Researcher: The target is the STAS domain-containing protein from Nitrospiria, and the binder is a nanobody. Both chains are numbered sequentially.
Target sequence: MYCEQRVRNGTTILECFGRFDETDTNQFVQTLEQLQGQGIRDIILNLSPVYYLDPKVVNLLIFAQQFIQANAGTISLVSPLSSVRNELIRGNIHNTIPTFESLYDAMHRPHSAYAECSS
Starting nanobody: QVQLQESGGGLVQPGGSLRLSCAASGTTNSSKFMGWYRQAPGKERELVASINNNGFELYAESVEGRFTISRDNVKNTLYLQMNSLKPEDTAMYYCRDFITGSWGQGTQVTVSS

This is the structural model for those sequences.
Amino acid sequence: MYCEQRVRNGTTILECFGRFDETDTNQFVQTLEQLQGQGIRDIILNLSPVYYLDPKVVNLLIFAQQFIQANAGTISLVSPLSSVRNELIRGNIHNTIPTFESLYDAMHRPHSAYAECSS
Amino acid sequence: QVQLQESGGGLVQPGGSLRLSCAASGTTNSSKFMGWYRQAPGKERELVASINNNGFELYAESVEGRFTISRDNVKNTLYLQMNSLKPEDTAMYYCRDFITGSWGQGTQVTVSS
């Protein structure tokens, strides 16, 4: 797997390509630590260029959310309608991490008082 | 803030076992999301295992099935049970509190072939 960090309209996006599997764990955790060291608290993890996702990666995504939340940050996912999305659903990620079908939807989330923050 | 003290490191033969301890003192509420890291000579520090407030555990691929992380909430102590040790497990092992970002001073584990 290969990831790029981008900034669009003040939002940090981590865009990942290729296959995402358990061999990526150390590098992915190091990336999260680098973002923390840079003071970046809020990210969008764009998985739309990922064509394969190992079921064990679900555990790494759960860690990523907890790691970012521990630093008072937020994480959102972008996942296309594909086999990758099915694997995230099997892992209950859609109920754990806010997940969107497009980068546009993830960047334009409603920020409203009627939507209670329950976390 | 939180102070972390590791112990339990030492010299052990391949196939042996060690149990590391990390005692947390100070603000106890922040010790609920913790982990173990290691740094071998000439390598970057890497995550070995973590445990969150709900008991969710994450392991590095290289230690899965051999190492077990656990926590005693009464003693505010984090443990790492290391079984089937290999020479590549030789490193300085550090405890981390993810809430405060605090690190321990480290404890050396040496697996001699």
The effects on binding discussed here come from structure-based predictions and were not measured in the laboratory.

Researcher: The first mutant is I99N, in CDR3. It replaces a greasy side chain with a polar one. What happens?

Modeller: I99N is predicted to boost binding, so it becomes the current lead. The contacts say little about why: I99 only grazes the target's A70, and N99 does the same. Perhaps a polar side chain is simply more at ease in a spot with so little greasy contact.

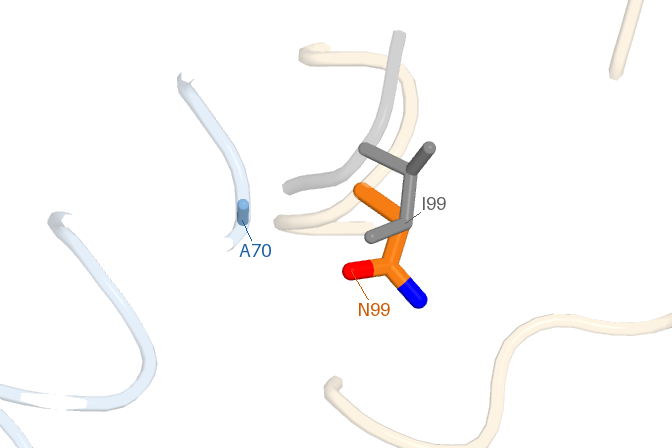
Close-up of I99N, with the old side chain in gray, the new one in orange and the target's A70 in blue. Dashes in these pictures mark polar contacts in a single prediction; the description keeps to bonds found in a majority of the models.

Researcher: Take the same position, then, with a large aromatic: N99F on the current lead.

Modeller: This mutant is predicted to bind more weakly than the current lead, so N99 stays. F99 does rest more firmly against the target's A70 than N99 does, so added contact is no guarantee of better binding. One small alanine may be too little to repay a large greasy ring here.

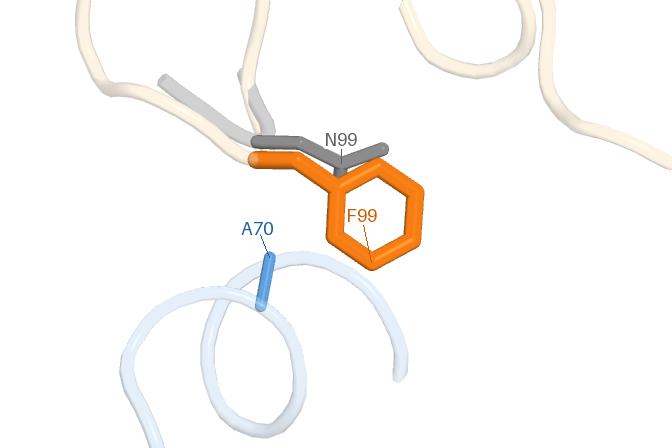
Close-up of N99F beside the target's A70.

Researcher: Next is E57N in CDR2, which removes a negative charge. What does E57 do in the current lead, and does losing it matter?

Modeller: Binding is predicted to stay about the same, and the current lead is kept. E57 makes only a glancing contact with the target's N59, and N57 makes a similar one. With so little contact before or after, the charge does not seem to be needed.

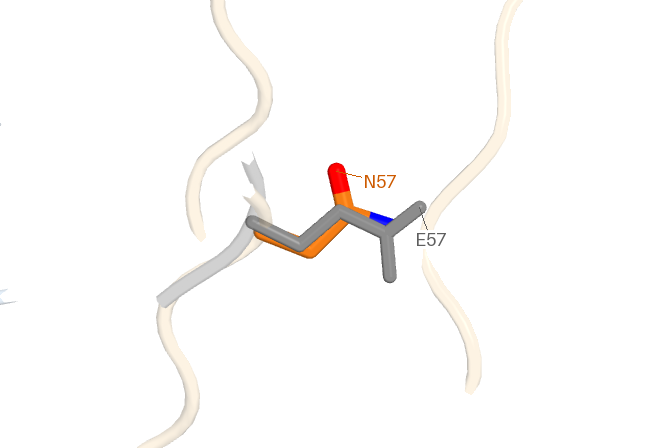
Close-up of E57N, where no target residue is close enough to be drawn.

Researcher: Back to CDR3 for F98W, which exchanges one aromatic side chain for a larger one.

Modeller: F98W is predicted to diminish binding, and F98 remains. Both side chains pack against the target's F63 and F67, so the main greasy contact survives. Around it, the binder's L47 gains a backbone hydrogen bond to the target's N26, and the binder's N53 now packs on the target's Q66. Against that, the binder's R96 loses its hydrogen bond to the target's Q36. The larger ring may fit less comfortably, though the contacts alone don't settle it.

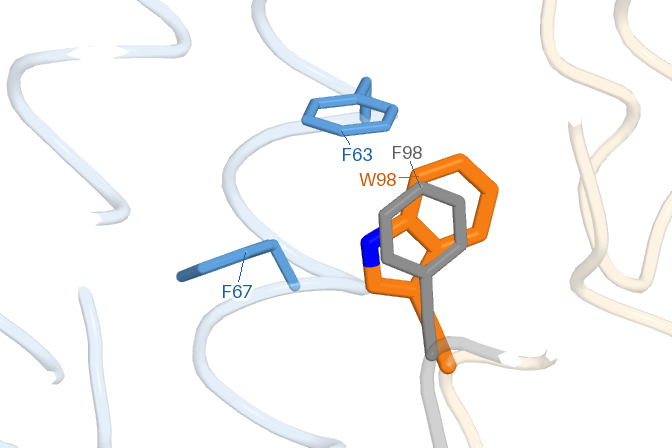
Close-up of F98W with the target's F63 and F67.

Researcher: G101N is also in CDR3. Here a residue with no side chain gains a polar one.

Modeller: The mutant is predicted to bind more tightly, and it becomes the current lead, now carrying N99 and N101. G101 has no steady contact with the target, while N101 lightly touches the target's Q36. Two polar side chains are compatible neighbours, which may help, but so slight a contact is thin evidence for a cause.

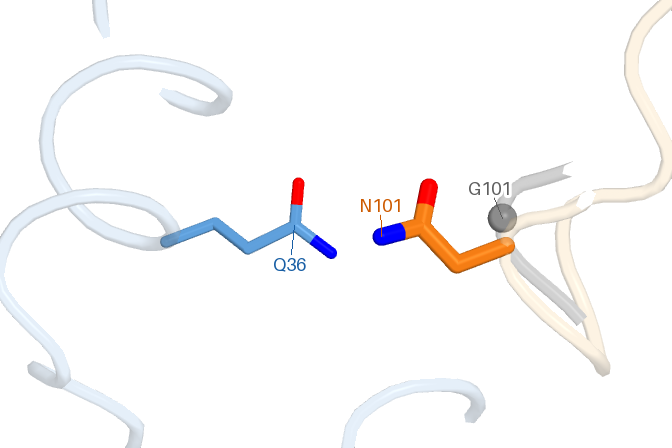
Close-up of G101N near the target's Q36.

Researcher: What about F98I on this lead? It keeps position 98 greasy but takes away the aromatic ring.

Modeller: F98I is predicted to bind more weakly, and the current lead stands. F98 packs on two target phenylalanines, F63 and F67; I98 keeps only F67. The smaller side chain probably covers less of this greasy patch.

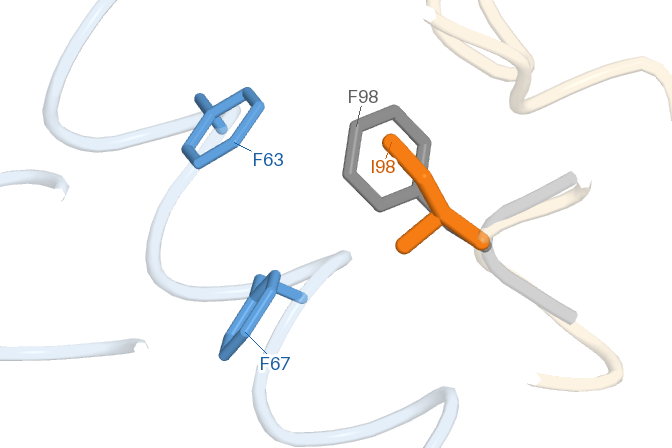
Close-up of F98I with the target's F63 and F67.

Researcher: F33H turns to CDR1, replacing a phenylalanine with a more polar ring.

Modeller: It is predicted to diminish binding by a large margin, so F33 is retained. F33 packs on the target's F63, Q66, F67 and A70, whereas H33 reaches only F63 and Q66. The binder's L47 also loses its packing on F63. A new backbone hydrogen bond from the binder's N53 to Q66 evidently doesn't compensate. Histidine's greater polarity is a likely handicap against such a greasy surface.

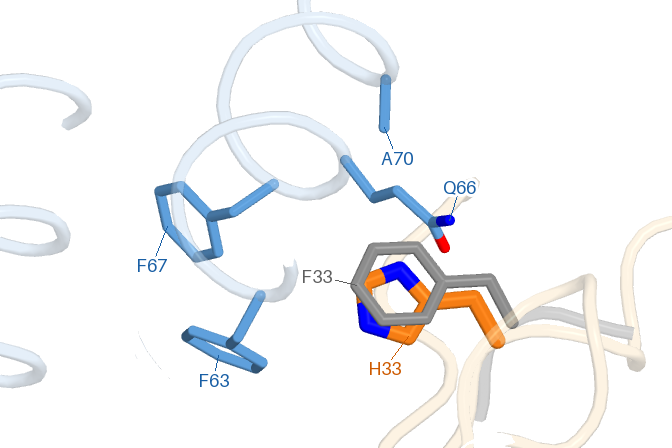
Close-up of F33H with the target's F63, Q66, F67 and A70.

Researcher: In CDR2, N52T trades one small polar side chain for another. Does the target notice?

Modeller: Hardly: binding is predicted to be about the same, and N52 stays in the current lead. N52 packs on the target's Q66, and so does T52. Nearby, the binder's N53 gains packing and hydrogen bonds to Q66, through both its backbone and its side chain, while the binder's L58 loses its packing on the target's N59. These gains and losses may roughly cancel.

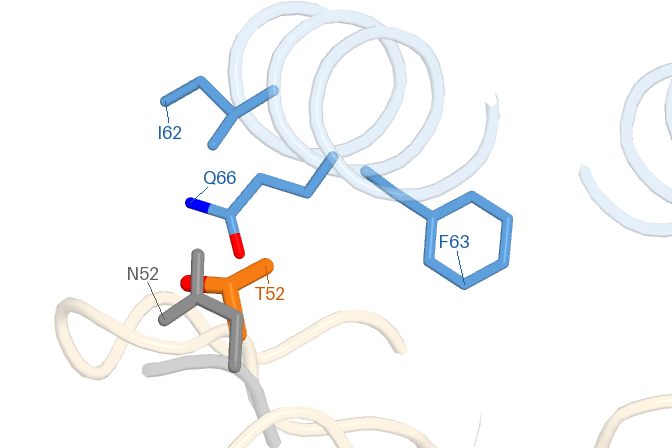
Close-up of N52T with the target's I62, F63 and Q66.

Researcher: Now a triple mutant: E57R and L58W in CDR2, with N101H in CDR3.

Modeller: Together, the three mutations are predicted to diminish binding severely, and none is carried forward. In the current lead, L58 packs on the target's T25, N59, L60 and F63, while E57 and N101 make only light contacts, with N59 and Q36. For the mutant, the model can't place the binder reliably, so there are no new contacts to interpret. Nor can the loss be pinned on any one of the three.

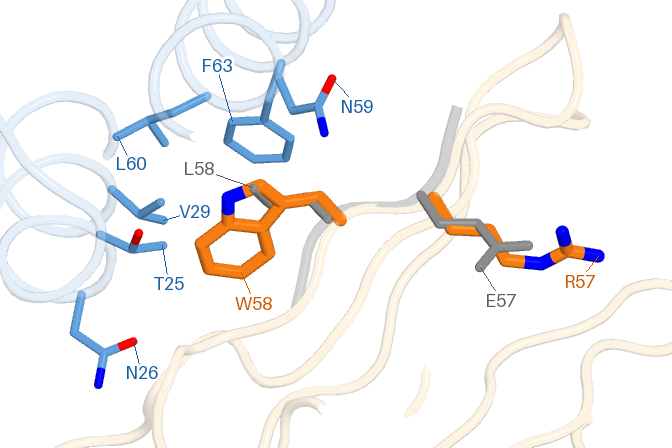
Close-up of L58W and E57R, laid onto the earlier design's pose, with the target's T25, N26, V29, N59, L60 and F63.

Researcher: L58Y tests position 58 alone, swapping leucine for an aromatic residue with a polar hydroxyl group.

Modeller: Binding is predicted to be about the same, so L58 stays. Y58 still packs on the target's N59 and L60 but gives up T25 and F63. Elsewhere, the binder's E61 loses its packing on the target's T23 but gains packing and a salt bridge with the target's K56. The binder's E64 also no longer sits near the target's E22, which carries the same charge. The new pairing of opposite charges may offset the lost greasy contact.

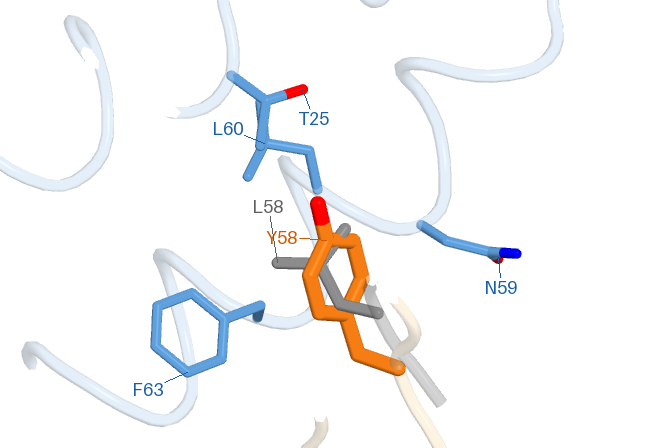
Close-up of L58Y with the target's T25, N59, L60 and F63.

Researcher: F98G removes the side chain at position 98 altogether.

Modeller: F98G is predicted to bind far more weakly, and F98 is kept. F98 packs on the target's F63 and F67, and glycine has no side chain to do that job. The model no longer finds a dependable position for the binder, so replacement contacts can't be read.

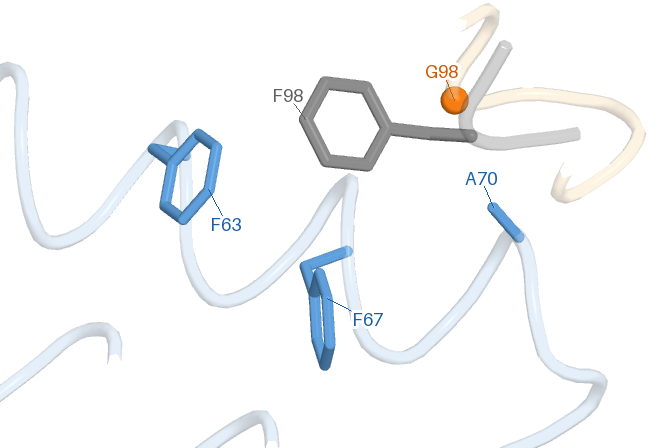
Close-up of F98G with the target's F63, F67 and A70.

Researcher: S50T, in CDR2, is a modest change: the hydroxyl stays and the side chain grows slightly.

Modeller: Even so, the mutant is predicted to bind more weakly, and S50 stays. Both S50 and T50 pack on the target's F63, but the binder's L47 loses its own packing there. The binder's E61 also moves away from the like-charged E22 of the target, which doesn't rescue the result. Even a little extra bulk may be unwelcome at this position.

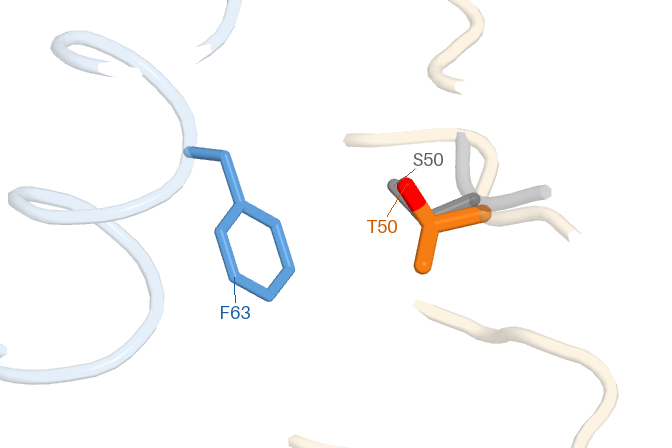
Close-up of S50T with the target's F63.

Researcher: F98V puts a small, greasy, non-aromatic side chain at position 98.

Modeller: It is predicted to diminish binding sharply, leaving the current lead unchanged. F98's packing on the target's F63 and F67 shrinks to V98's light touches on F67 and A70. The binder's N53 gains packing and hydrogen bonds to the target's Q66, from backbone and side chain, but the binder's L58 loses N59 and E61 loses E22. Valine is probably too small to replace the phenylalanine.

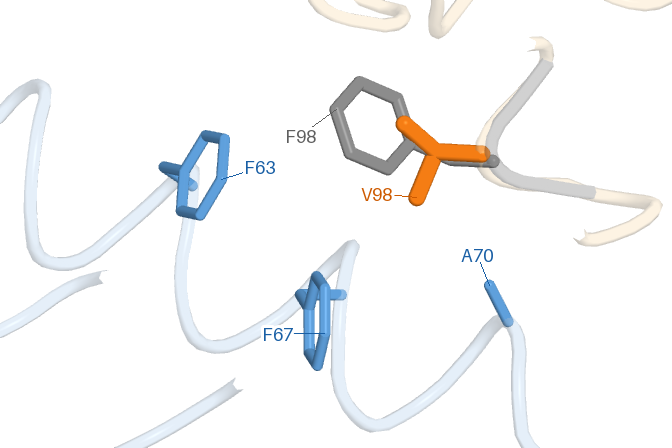
Close-up of F98V with the target's F63, F67 and A70.

Researcher: Another triple mutant combines S50W and E57D in CDR2 with F98W in CDR3.

Modeller: The combination is predicted to bind far more weakly, so the current lead keeps S50, E57 and F98. Before the change, S50 packs on the target's F63, F98 packs on F63 and F67, and E57 merely brushes N59. Afterwards, no trustworthy placement emerges. F98W alone was already unfavorable in an earlier lead, but that doesn't show how much each mutation contributes here.

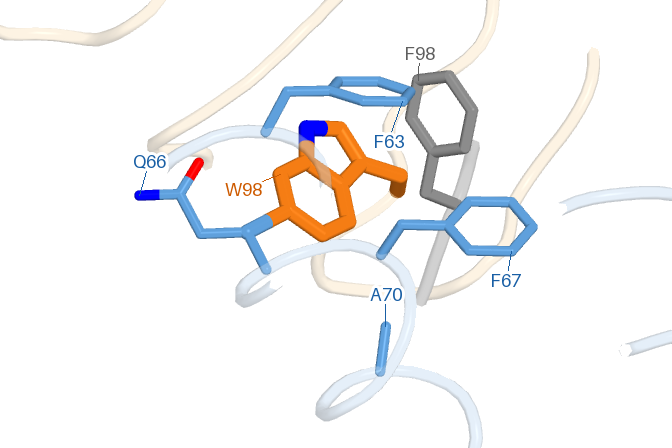
Close-up of F98W from the triple mutant, with the target's F63, Q66, F67 and A70.

Researcher: Consider K32N in CDR1 together with N52H and F56N in CDR2.

Modeller: This mutant is predicted to boost binding, and all three mutations enter the current lead. Neither K32 nor N32 has a steady contact with the target. H52 packs on the target's Q66, as N52 did. F56 packs on the target's I62; N56 keeps that contact and adds a side-chain hydrogen bond to the backbone of the target's N59. That bond may help, but the three changes arrive together, so none can claim the gain.

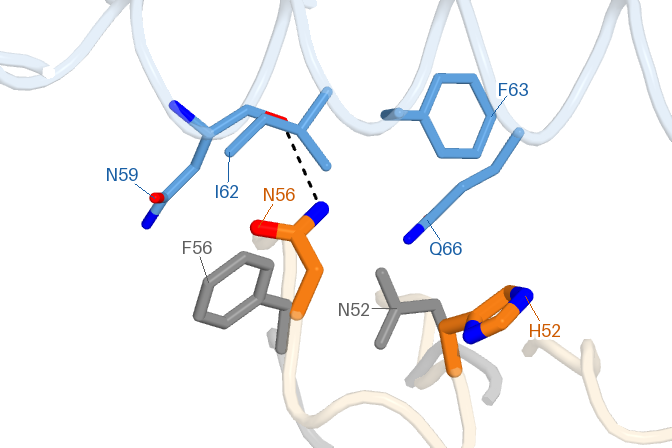
Close-up of F56N and N52H with the target's N59, I62, F63 and Q66.

Researcher: On this new lead, S50E places a negative charge at position 50.

Modeller: S50E is predicted to diminish binding drastically, and S50 remains. S50 packs on the target's F63, while the glutamate mutant has no reliably modelled position. A charged side chain is a poor match for a greasy phenylalanine, which may be the problem.

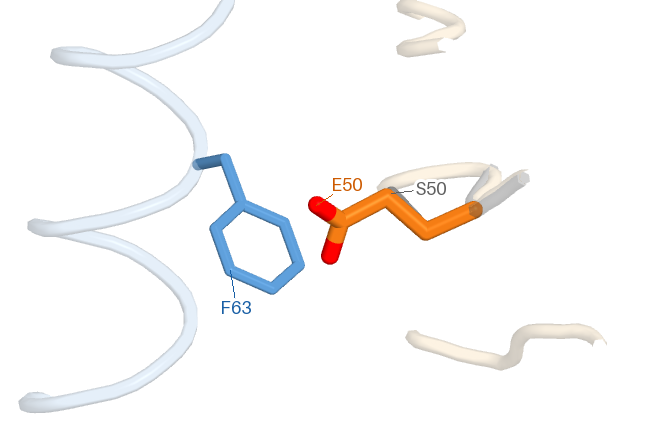
Close-up of S50E, laid onto the earlier design's pose, with the target's F63.

Researcher: S50W tries the opposite character there, large and aromatic.

Modeller: It too is predicted to bind far more weakly, so the lead doesn't change. W50 packs on the target's F63 and also on Q66, yet its neighbours lose out. The binder's N56 loses both its hydrogen bond to the backbone of N59 and its packing on I62, and the binder's L58 loses T25. The large ring may be displacing good contacts around it.

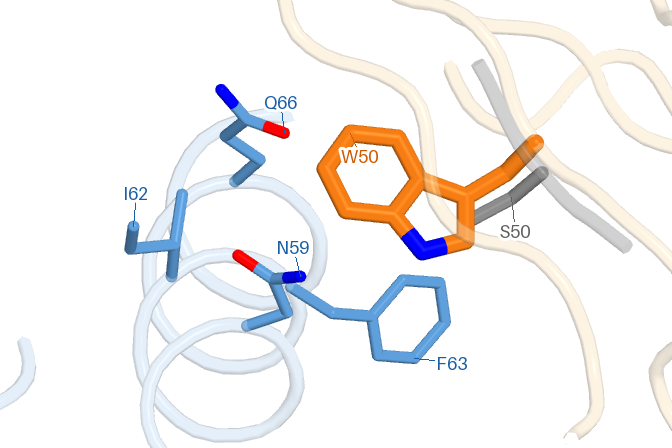
Close-up of S50W with the target's N59, I62, F63 and Q66.

Researcher: And S50K, with a long side chain and a positive charge?

Modeller: S50K is predicted to diminish binding heavily, and S50 is retained. The serine's packing on the target's F63 has no readable replacement, because the lysine mutant can't be placed with confidence. Length and charge both look ill-suited to this spot.

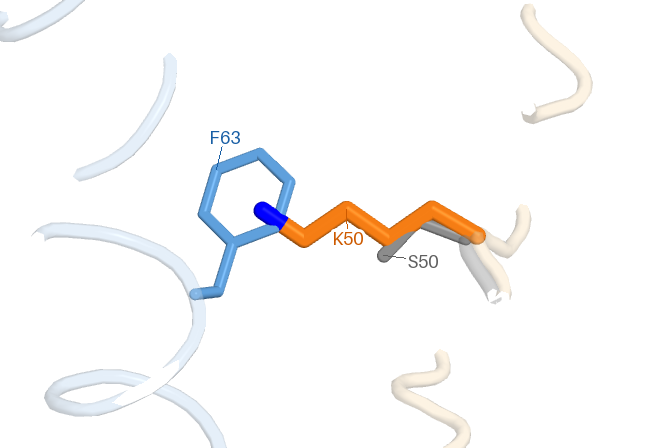
Close-up of S50K, laid onto the earlier design's pose, with the target's F63.

Researcher: Which design finishes as the overall best, and how does it compare with the start?

Modeller: It is the lead carrying K32N, N52H, F56N, I99N and G101N, and it is predicted to bind far more tightly than the starting nanobody.
Final nanobody: QVQLQESGGGLVQPGGSLRLSCAASGTTNSSNFMGWYRQAPGKERELVASIHNNGNELYAESVEGRFTISRDNVKNTLYLQMNSLKPEDTAMYYCRDFNTNSWGQGTQVTVSS

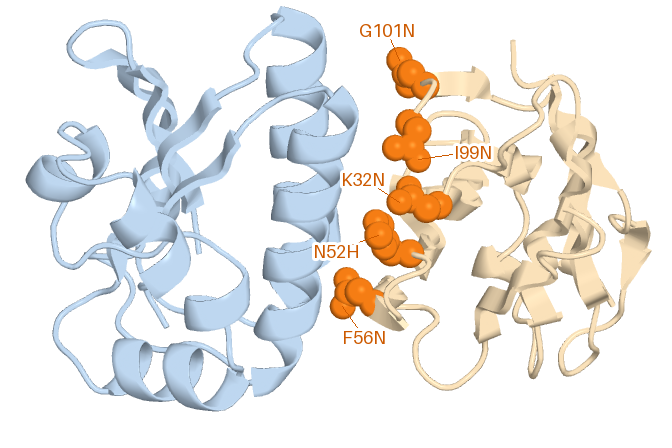
The whole final complex, with the target in pale blue, the binder in pale orange and the side chains that differ from the start as orange spheres.

Researcher: What, then, does this target want from a binder?

Modeller: The predictions favor a greasy core facing the target's F63 and F67. At position 98, phenylalanine outperforms tryptophan, isoleucine, valine and glycine, so both aromatic character and size appear to matter. Phenylalanine also suits position 33, where histidine does poorly. Position 58 is more forgiving: leucine and tyrosine come out about equal.

Position 50 calls for something small and uncharged. Serine is preferred to threonine, tryptophan, glutamate and lysine, so avoid bulk and charge there.

Around that core, polar side chains do well. Asparagine is favored over isoleucine and phenylalanine at 99, and over glycine at 101. Position 52 tolerates asparagine or threonine beside the target's Q66. Histidine at 52 and asparagine at 56 belong to a favorable combination, but their separate effects are unknown. At 57, glutamate and asparagine are equivalent.

The binder's R96 pairs with the target's E33 through a salt bridge, and Y37 hydrogen-bonds to the same residue. Both look worth keeping, though neither was varied. The binder's E61 and E64 sit near the like-charged E22 of the target, a possible weakness that also remains untested.